A binder for this site on Cmr5, a CRISPR type III-B protein from Thermofilum sp., had to deal with two kinds of chemistry at once. The largely helical surface placed hydrophobic side chains, which favor burial, beside charged ones, which are costly to strip of water unless they gain a partner.

Target sequence: MDPVRRAVEDFSKLQNLIAQGIESGILDEDMGQSFRARARSVLSMIEDVGLVPALSFCFARATKSTYNRVVSAWQKGWGAEAQRERGKKMIGKEEGGYAFYLFLVLSYLRELGILKKDPAQPVEALGELVDVQVLAAKLLTPYCIQLKKLAEAVYTREKPGGE

Starting minibinder, 82 residues: DFEAYKRRYARLILENLDNREALEEIFREFAENPPEFAPGTMEYVVFDDGTTVPFFLDENGNLVVFVDSDDDVRRFRYRVER

Co-folded model of the target and the binder:
Amino acid sequence: MDPVRRAVEDFSKLQNLIAQGIESGILDEDMGQSFRARARSVLSMIEDVGLVPALSFCFARATKSTYNRVVSAWQKGWGAEAQRERGKKMIGKEEGGYAFYLFLVLSYLRELGILKKDPAQPVEALGELVDVQVLAAKLLTPYCIQLKKLAEAVYTREKPGGE
Amino acid sequence: DFEAYKRRYARLILENLDNREALEEIFREFAENPPEFAPGTMEYVVFDDGTTVPFFLDENGNLVVFVDSDDDVRRFRYRVER
């Protein structure tokens, strides 16, 4: 219910999952930086183009395969992946960053009761959100802002060109 | 073709991120020769370094372009002339 508290809780879990995934060789070592980049950019996309177009873009960039792996890791940890990992490719930082961000946003909307569909089924979830995009985006804002601040604080990286 | 068109403009934008005058000319040319966008959807280009350049044409004729990379997050909004 409290967006700031929920964002802190979700980010704490995300940090642990990312660290564990990197240690296990499943996640690209720059996955935290990738999540930080999505936390900085996707809310602006939502505000400018609307919730469903922005989140549909996130799913397209994540790919279905990466999204499913991220959802599974969120629910069960990386243990099953590590046991069956031989032959599977590392999760790329871009795909993973979009996947984690999309899943967190859909899960939050589900927690609020705005989304009734399973966040693990993003096409159905996005279809449900079409009719409530403006409200959902407004309610997301404090949650997404808090995720952005936490990601900026934790995943600090020297920027080559500045900004 | 549409994909080549998107990639050409995305590259021009990326090459001129710190040159406001060049960007204005790039977007003016883009707006004068708009590709066929499906309004309400995002088109995008992905570069080898993972940088993504999404494009969105809204219902009011505004072109919104993003640069989304680990190092750089930018947003541009221009009116497409019709």
């Amino acid at each position: 219910m409290d967006p700031v508290r929920r964002a802190v809780e979700d980010f704490s879990k995300l940090q642990n999952l990312i660290a564990q995934g990197i240690e296990s060789g499943i996640l690209d070592e720059d996955m935290g930086q990738s999540f930080r980049a999505r936390a900085r950019s996707v809310l602006s996309m939502i505000e400018d183009v609307g919730l469903v177009p922005a989140l549909s873009f996130c799913f397209a960039r994540a790919t279905k395969s990466t999204y499913n792996r991220v959802v599974s890791a969120w629910q069960k940890g990386w243990g099953a992946e590590a046991q069956r990992e031989r032959g599977k490719k590392m999760i790329g930082k871009e795909e993973g960053g979009y996947a984690f961000y999309l899943f967190l946003v859909l899960s939050y909307l589900r927690e609020l009761g705005i989304l009734k569909k399973d966040p693990a089924q993003p096409v159905e979830a996005l279809g449900e959100l079409v009719d409530v995009q403006v409200l959902a985006a407004k309610l997301l804002t404090p949650y997404c802002i808090q995720l952005k601040k936490l990601a900026e604080a934790v995943y600090t990286r020297e920027k080559p060109g500045g900004e | 073709d549409f994909e080549a068109y998107k990639r050409r403009y995305a590259r021009l934008i990326l090459e001129n991120l710190d040159n406001r005058e060049a960007l204005e000319e790039i977007f003016r040319e883009f707006a004068e020769n708009p590709p066929e966008f499906a309004p309400g959807t995002m088109e995008y280009v992905v570069f080898d370094d993972g940088t993504t350049v999404p494009f969105f044409l809204d219902e009011n004729g505004n072109l919104v372009v993003f640069v989304d990379s680990d190092d750089d997050v930018r947003r541009f909004r221009y009116r497409v002339e019709r």

Nothing was measured in a laboratory; every structure and outcome here was computed.

The starting binder laid four strands against the target. Binder residues M42, Y44, V46, T52, P54, F56 and F66 covered a patch formed by target M45, V49, P53, F57, A60 and R61. Alongside them, binder D68 and D70 paired with target R38, with D70 also reaching target K93, while binder R75 and R77 paired with target D48. All mutations below were made in the binder.

## Trial 1: P54R/D68L/R75K

Predicted affinity after P54R/D68L/R75K stood far below that of the starting design, which was retained. Binder P54, on strand 2, had rested on target F57, and R75, on strand 4, had paired with target D48. On strand 3, D68 had formed a salt bridge to target R38 and hydrogen bonds to target S41 and Y98, none of which leucine could supply. The variant could not be placed reliably, and no single mutation could be blamed.

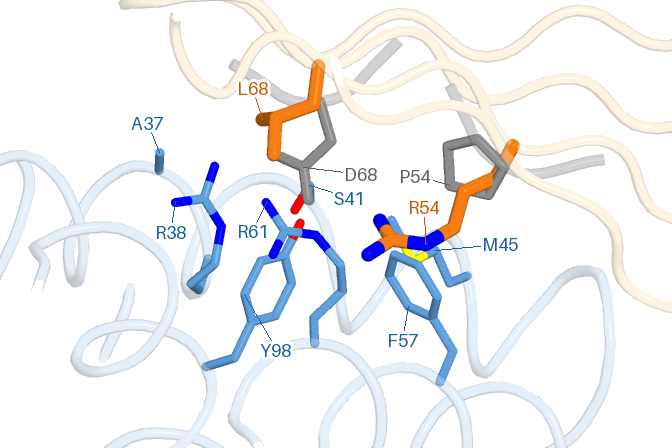
D68L and P54R laid onto the earlier pose near target R38, S41, F57 and Y98, with old side chains gray, new ones orange and target residues blue. The close-ups each come from a single predicted structure, whose polar contacts are dashed; some don't hold up in repeat predictions, and the text doesn't count them.

## Trial 2: Y44F

The computed verdict on Y44F was improved binding, making this the best design so far. Both rings, projecting from strand 1, packed against target F57, A60 and R61, so the contacts did not explain the gain. Possibly the tyrosine hydroxyl had been partly buried without a good partner, a cost that phenylalanine avoided.

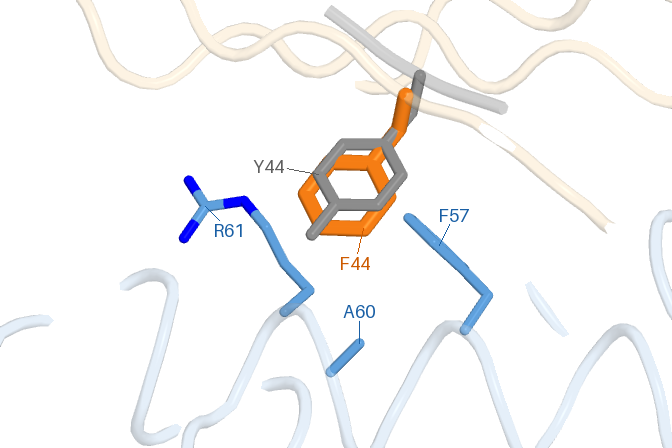
Y44F beside target F57, A60 and R61.

## Trial 3: F66R

Judged against the best design so far, F66R conferred greatly diminished predicted binding and was discarded. The strand 3 phenylalanine had covered target M45 and V49. Arginine kept the M45 contact, hydrogen-bonded to target S44 and the S41 backbone, and paired with target D48, but binder F44, T52 and P54 each lost an interaction. The new polar bonds apparently could not repay the disturbed packing.

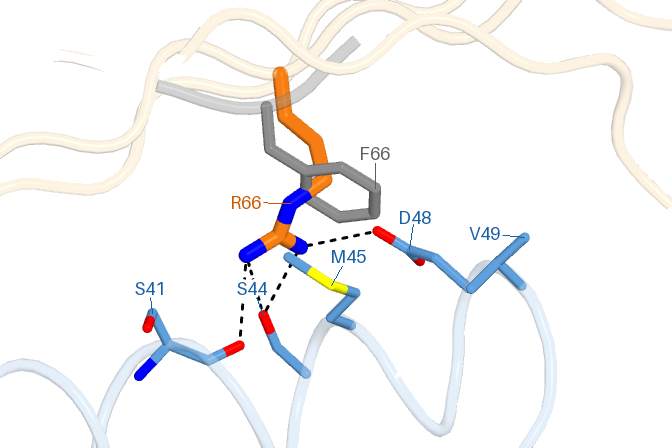
F66R among target S41, S44, M45, D48 and V49.

## Trial 4: V73F

V73F produced a binder predicted to be tighter than the best design so far, and it was carried forward. On strand 4, valine had touched target S41, whereas phenylalanine extended across S41, S44 and M45. The backbone of binder S69 also gained a hydrogen bond to target R38. The larger side chain probably covered surface that valine had left open.

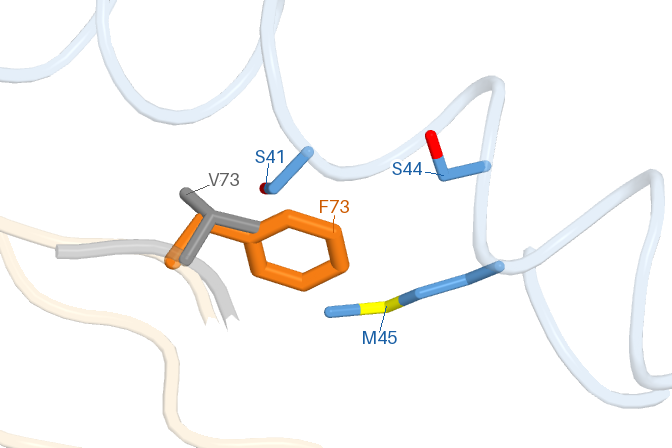
V73F with target S41, S44 and M45.

## Trial 5: M42F/V64W/S69P

The modelling suggested that M42F/V64W/S69P left affinity far lower than before, so the set was dropped. Binder F42, on strand 1, added target M45, V49 and P53 to the existing F57 contact, and W64, on strand 3, settled against target D48 and V49. However, binder P69 lost the backbone hydrogen bond to target R38, and neighboring D68 let go of target S41, M45 and Y98. Proline, rigid and lacking an amide hydrogen, may have distorted this segment, although its effect was not isolated.

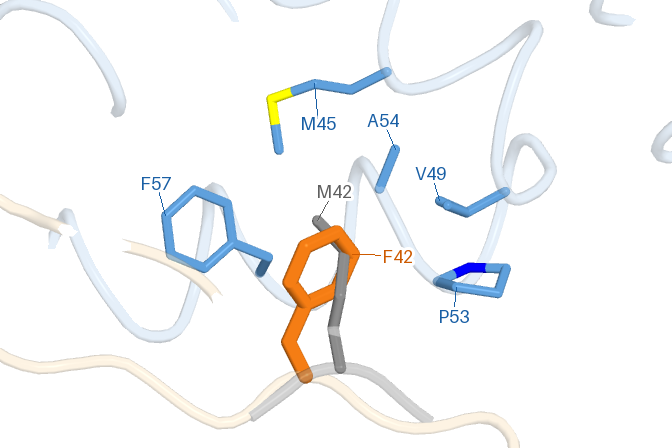
M42F near target M45, V49, P53 and F57.

## Trial 6: G40D/T52N/F66V

The bottom line on G40D/T52N/F66V was much poorer predicted binding, and none was kept. Binder G40 had grazed target P53, T52 had hydrogen-bonded to target R61, and F66 had covered target M45, D48 and V49. No dependable bound arrangement emerged. Shrinking the ring to valine could have left a gap, but the added charge on strand 1 or the altered polar group on strand 2 could also have contributed.

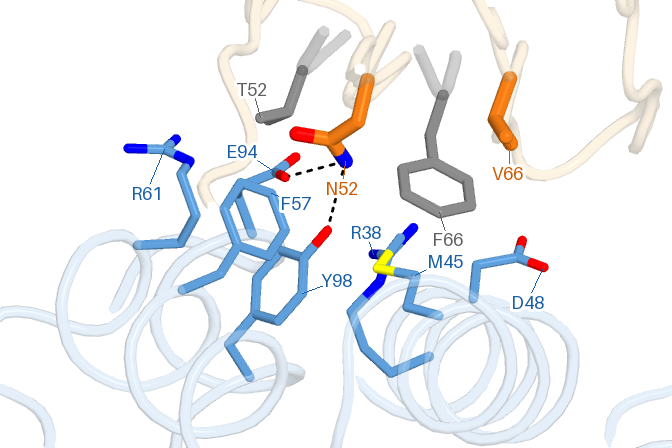
T52N and F66V with target M45, D48, F57 and R61.

## Trial 7: N62D/V64F/V80P

Modelled affinity after N62D/V64F/V80P stood above that of the best design so far, and all three were adopted. At position 64 on strand 3, valine had only brushed target D48 and V49, while phenylalanine packed against both. Binder positions 62 and 80 made no lasting target contact before or after. The ring's longer reach was a plausible explanation, though it was never tested alone.

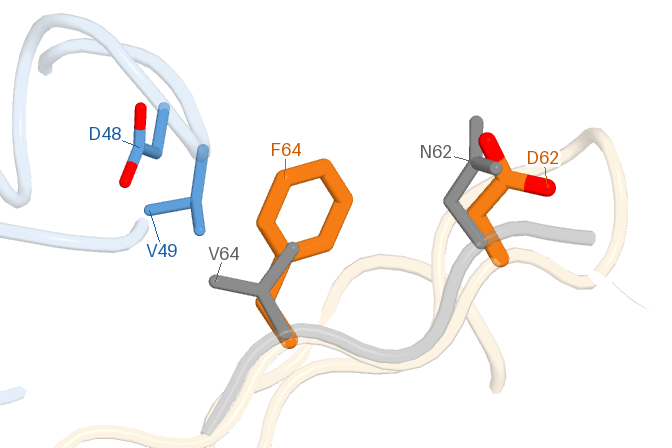
V64F and N62D, shown with target D48 and V49.

## Trial 8: T52S

For T52S, the predicted verdict was essentially unchanged binding, and threonine stayed. Serine on strand 2 preserved both the packing against target F57 and the hydrogen bond to target R61. This suggested that threonine's methyl group added little as long as the hydroxyl remained.

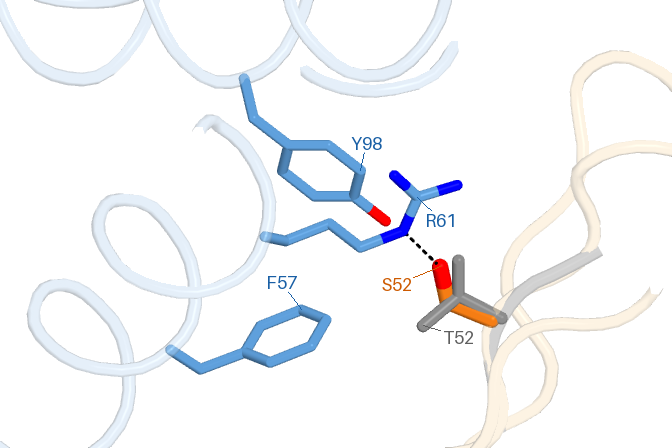
T52S beside target F57, R61 and Y98.

## Trial 9: F44W/V46L/F56Q

Compared with the best design so far, F44W/V46L/F56Q gave sharply diminished computed binding and was set aside. On strand 1, W44 kept target F57 and A60 but lost R61, which binder L46 still touched. On strand 2, Q56 kept target V49 but lost P53. An oversized ring, a polar amide on a hydrophobic patch, or both may have spoiled the fit.

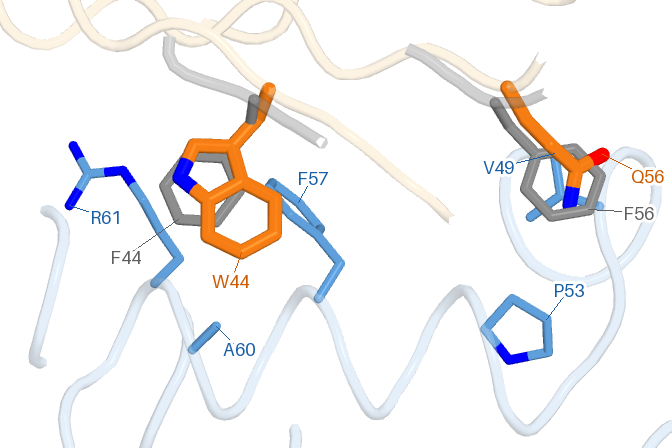
F44W and F56Q with target V49, P53, F57, A60 and R61.

## Trial 10: P34A/E43V/V46A

With P34A/E43V/V46A, the binder was predicted to hold the target more tightly, and it became the best design so far. Alanine at position 46 on strand 1 touched target R61, as valine had. Binder positions 34, in a loop, and 43, on strand 1, stayed out of steady contact. The contacts did not account for the gain; valine's preference for strands might have helped at position 43.

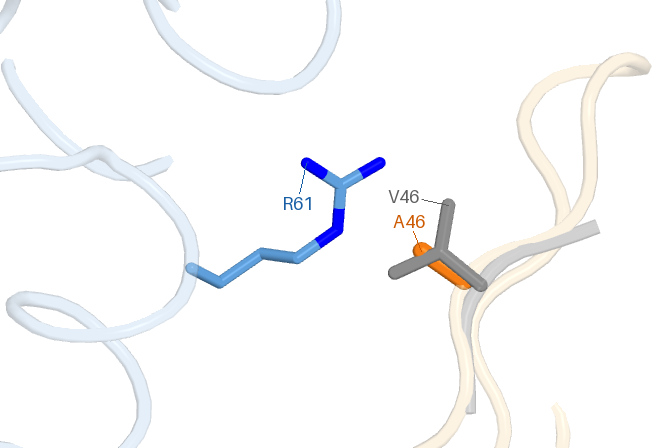
V46A next to target R61.

## Trial 11: F66R

The calculation indicated that F66R, now made in the updated design, left affinity far lower, and it was rejected. Removing the ring that lay over target M45, D48 and V49 this time left no trustworthy placement of the binder. The phenylalanines acquired at binder positions 64 and 73 apparently could not stand in for it.

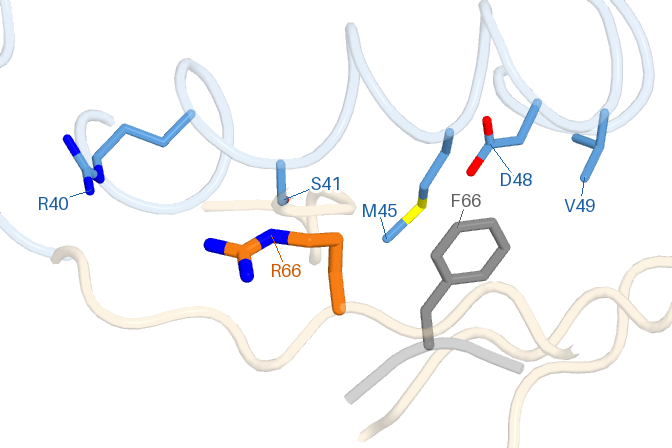
F66R laid onto the earlier pose near target M45, D48 and V49.

## Trial 12: F66K

F66K came down to much poorer predicted binding, so phenylalanine remained. Lysine might in principle have paired with target D48, but the complex could not be modelled with confidence. Together with the arginine trials, this suggested that covering target M45 and V49 mattered more here than matching the nearby charge.

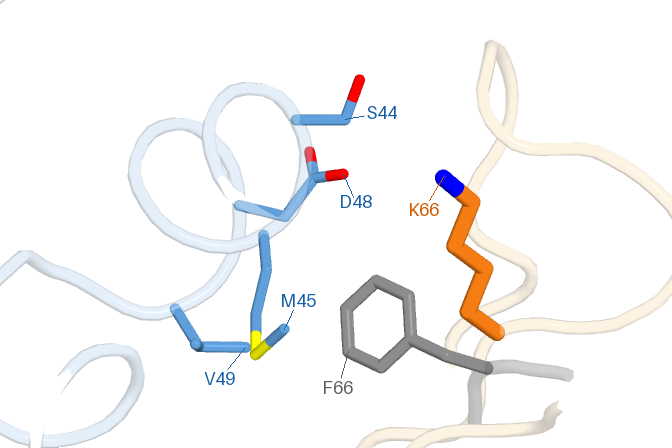
F66K with target S44, M45, D48 and V49.

## Trial 13: D71H

Expected affinity after D71H was about level with that of the best design so far, which was retained. The backbone of this loop residue had hydrogen-bonded to target R157, which histidine only skimmed. Binder R75 also lost its salt bridge to target E47. Neither interaction seemed essential, perhaps because water could replace them.

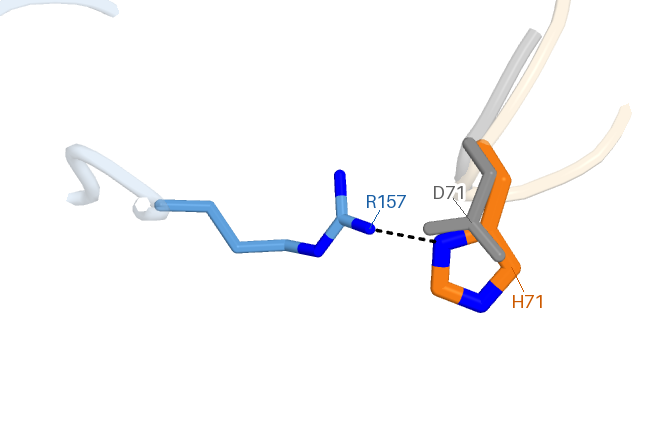
D71H beside target R157.

## Trial 14: A38Q

The verdict on A38Q was little change in predicted binding, and it was not adopted. Neither residue at this loop position engaged the target steadily. A salt bridge appeared between binder D71 and target R157 without evident benefit.

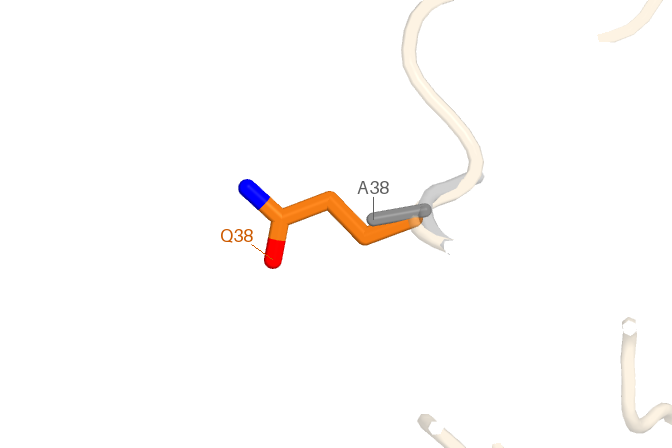
A38Q, with no target residue near enough to draw.

## Trial 15: M42D/G50M/F56Q

Set against the best design so far, M42D/G50M/F56Q conferred far weaker modelled binding and was discarded. Binder M42 had packed against target M45 and F57, and F56 against target V49 and P53, while G50 had scarcely reached target R61 and E94. The variant's position on the target was uncertain. Putting a carboxylate and an amide over hydrophobic surface was a likely cost, though inseparable from the added bulk at position 50.

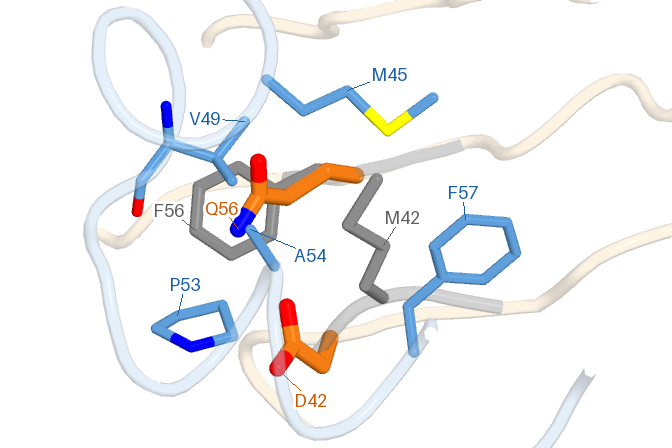
M42D and F56Q laid onto the earlier pose near target M45, V49, P53 and F57.

## Trial 16: F44D/D71E/R75K

F44D/D71E/R75K yielded a binder predicted to be much looser than the best design so far, and it was dropped. Binder D44 traded aromatic packing for a salt bridge to target R61, and E71 paired with target R157. Binder K75 kept target D48 but lost S44 and E47, and the whole binder shifted. Although every new side chain found an opposite charge, this apparently did not offset the lost packing and arginine's wider network.

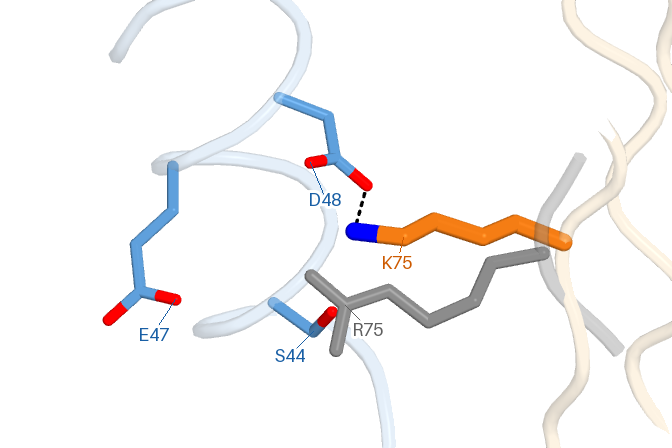
R75K with target S44, E47 and D48.

## Trial 17: F44Y/A46V/F73V

The prediction was that F44Y/A46V/F73V left affinity far lower than before, so these returns to starting residues were not kept. Binder Y44 lost target A60, V46 still touched target R61, and V73 lay against target R40 and S41, giving up S44 and M45. Binder D70 also lost its salt bridge to target R38. The result agreed with the separate gains from Y44F and V73F, but left the role of position 46 unresolved.

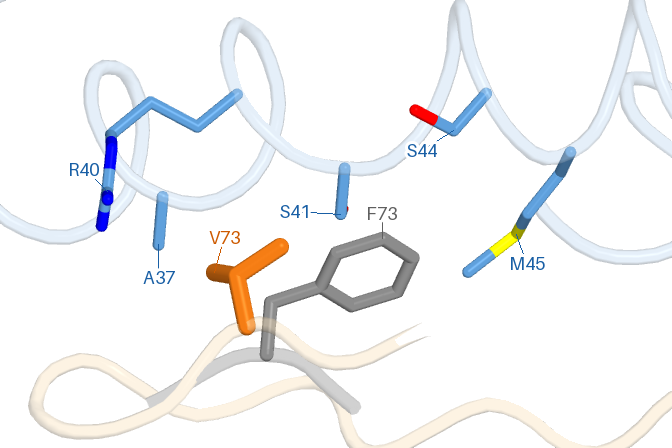
F73V near target R40, S41, S44 and M45.

## Trial 18: M42V/G50S/F56W

The upshot of M42V/G50S/F56W was much poorer computed binding, and the set was rejected. Binder V42 no longer reached target M45 and F57, while W56 took up both and left target P53. Binder S50 only grazed target K93. Nearby, binder A46 lost target R61, and T52 switched its hydrogen bond from target R61 to E94. Redistributing bulk may have changed how the strands sat, though no mutation was isolated.

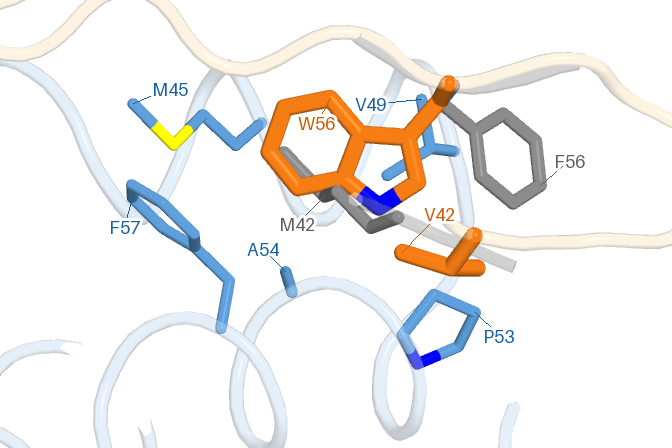
F56W and M42V with target M45, V49, P53 and F57.

## The resulting design

The best design overall came from trial 10 and was predicted to bind far better than the start. It carried P34A/E43V/Y44F/V46A/N62D/V64F/V73F/V80P.

Final sequence: DFEAYKRRYARLILENLDNREALEEIFREFAENAPEFAPGTMVFVAFDDGTTVPFFLDENGDLFVFVDSDDDFRRFRYRPER

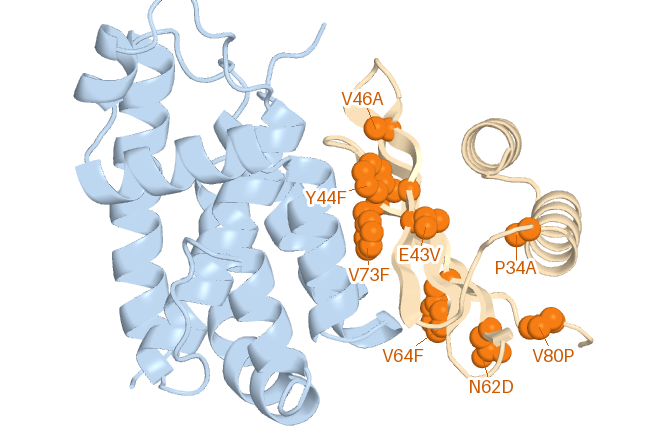
The whole final complex, with the target pale blue, the binder pale orange and side chains that differ from the start as orange spheres.

The predictions favored a broad hydrophobic face over target M45, V49, P53 and F57. Single mutations supported phenylalanine at binder position 44 over tyrosine, at 73 over valine, and at 66 over arginine or lysine. Binder M42, A46, P54, F56 and F64 completed that face, with evidence only from combined mutations. Around it, the favored design kept a small hydroxyl side chain at binder position 52 for target R61, aspartates at 68 and 70 for target R38 and nearby polar groups, and arginine at 75 for target S44, E47 and D48. Binder loop positions 38 and 71 each tolerated a lone substitution.

The predictions disfavored exchanging hydrophobic packing for charged or polar groups, even where a salt bridge formed. Tryptophan at binder positions 44, 56 or 64 and proline at 69 appeared only in combinations predicted to bind far worse, which warranted caution without establishing individual blame.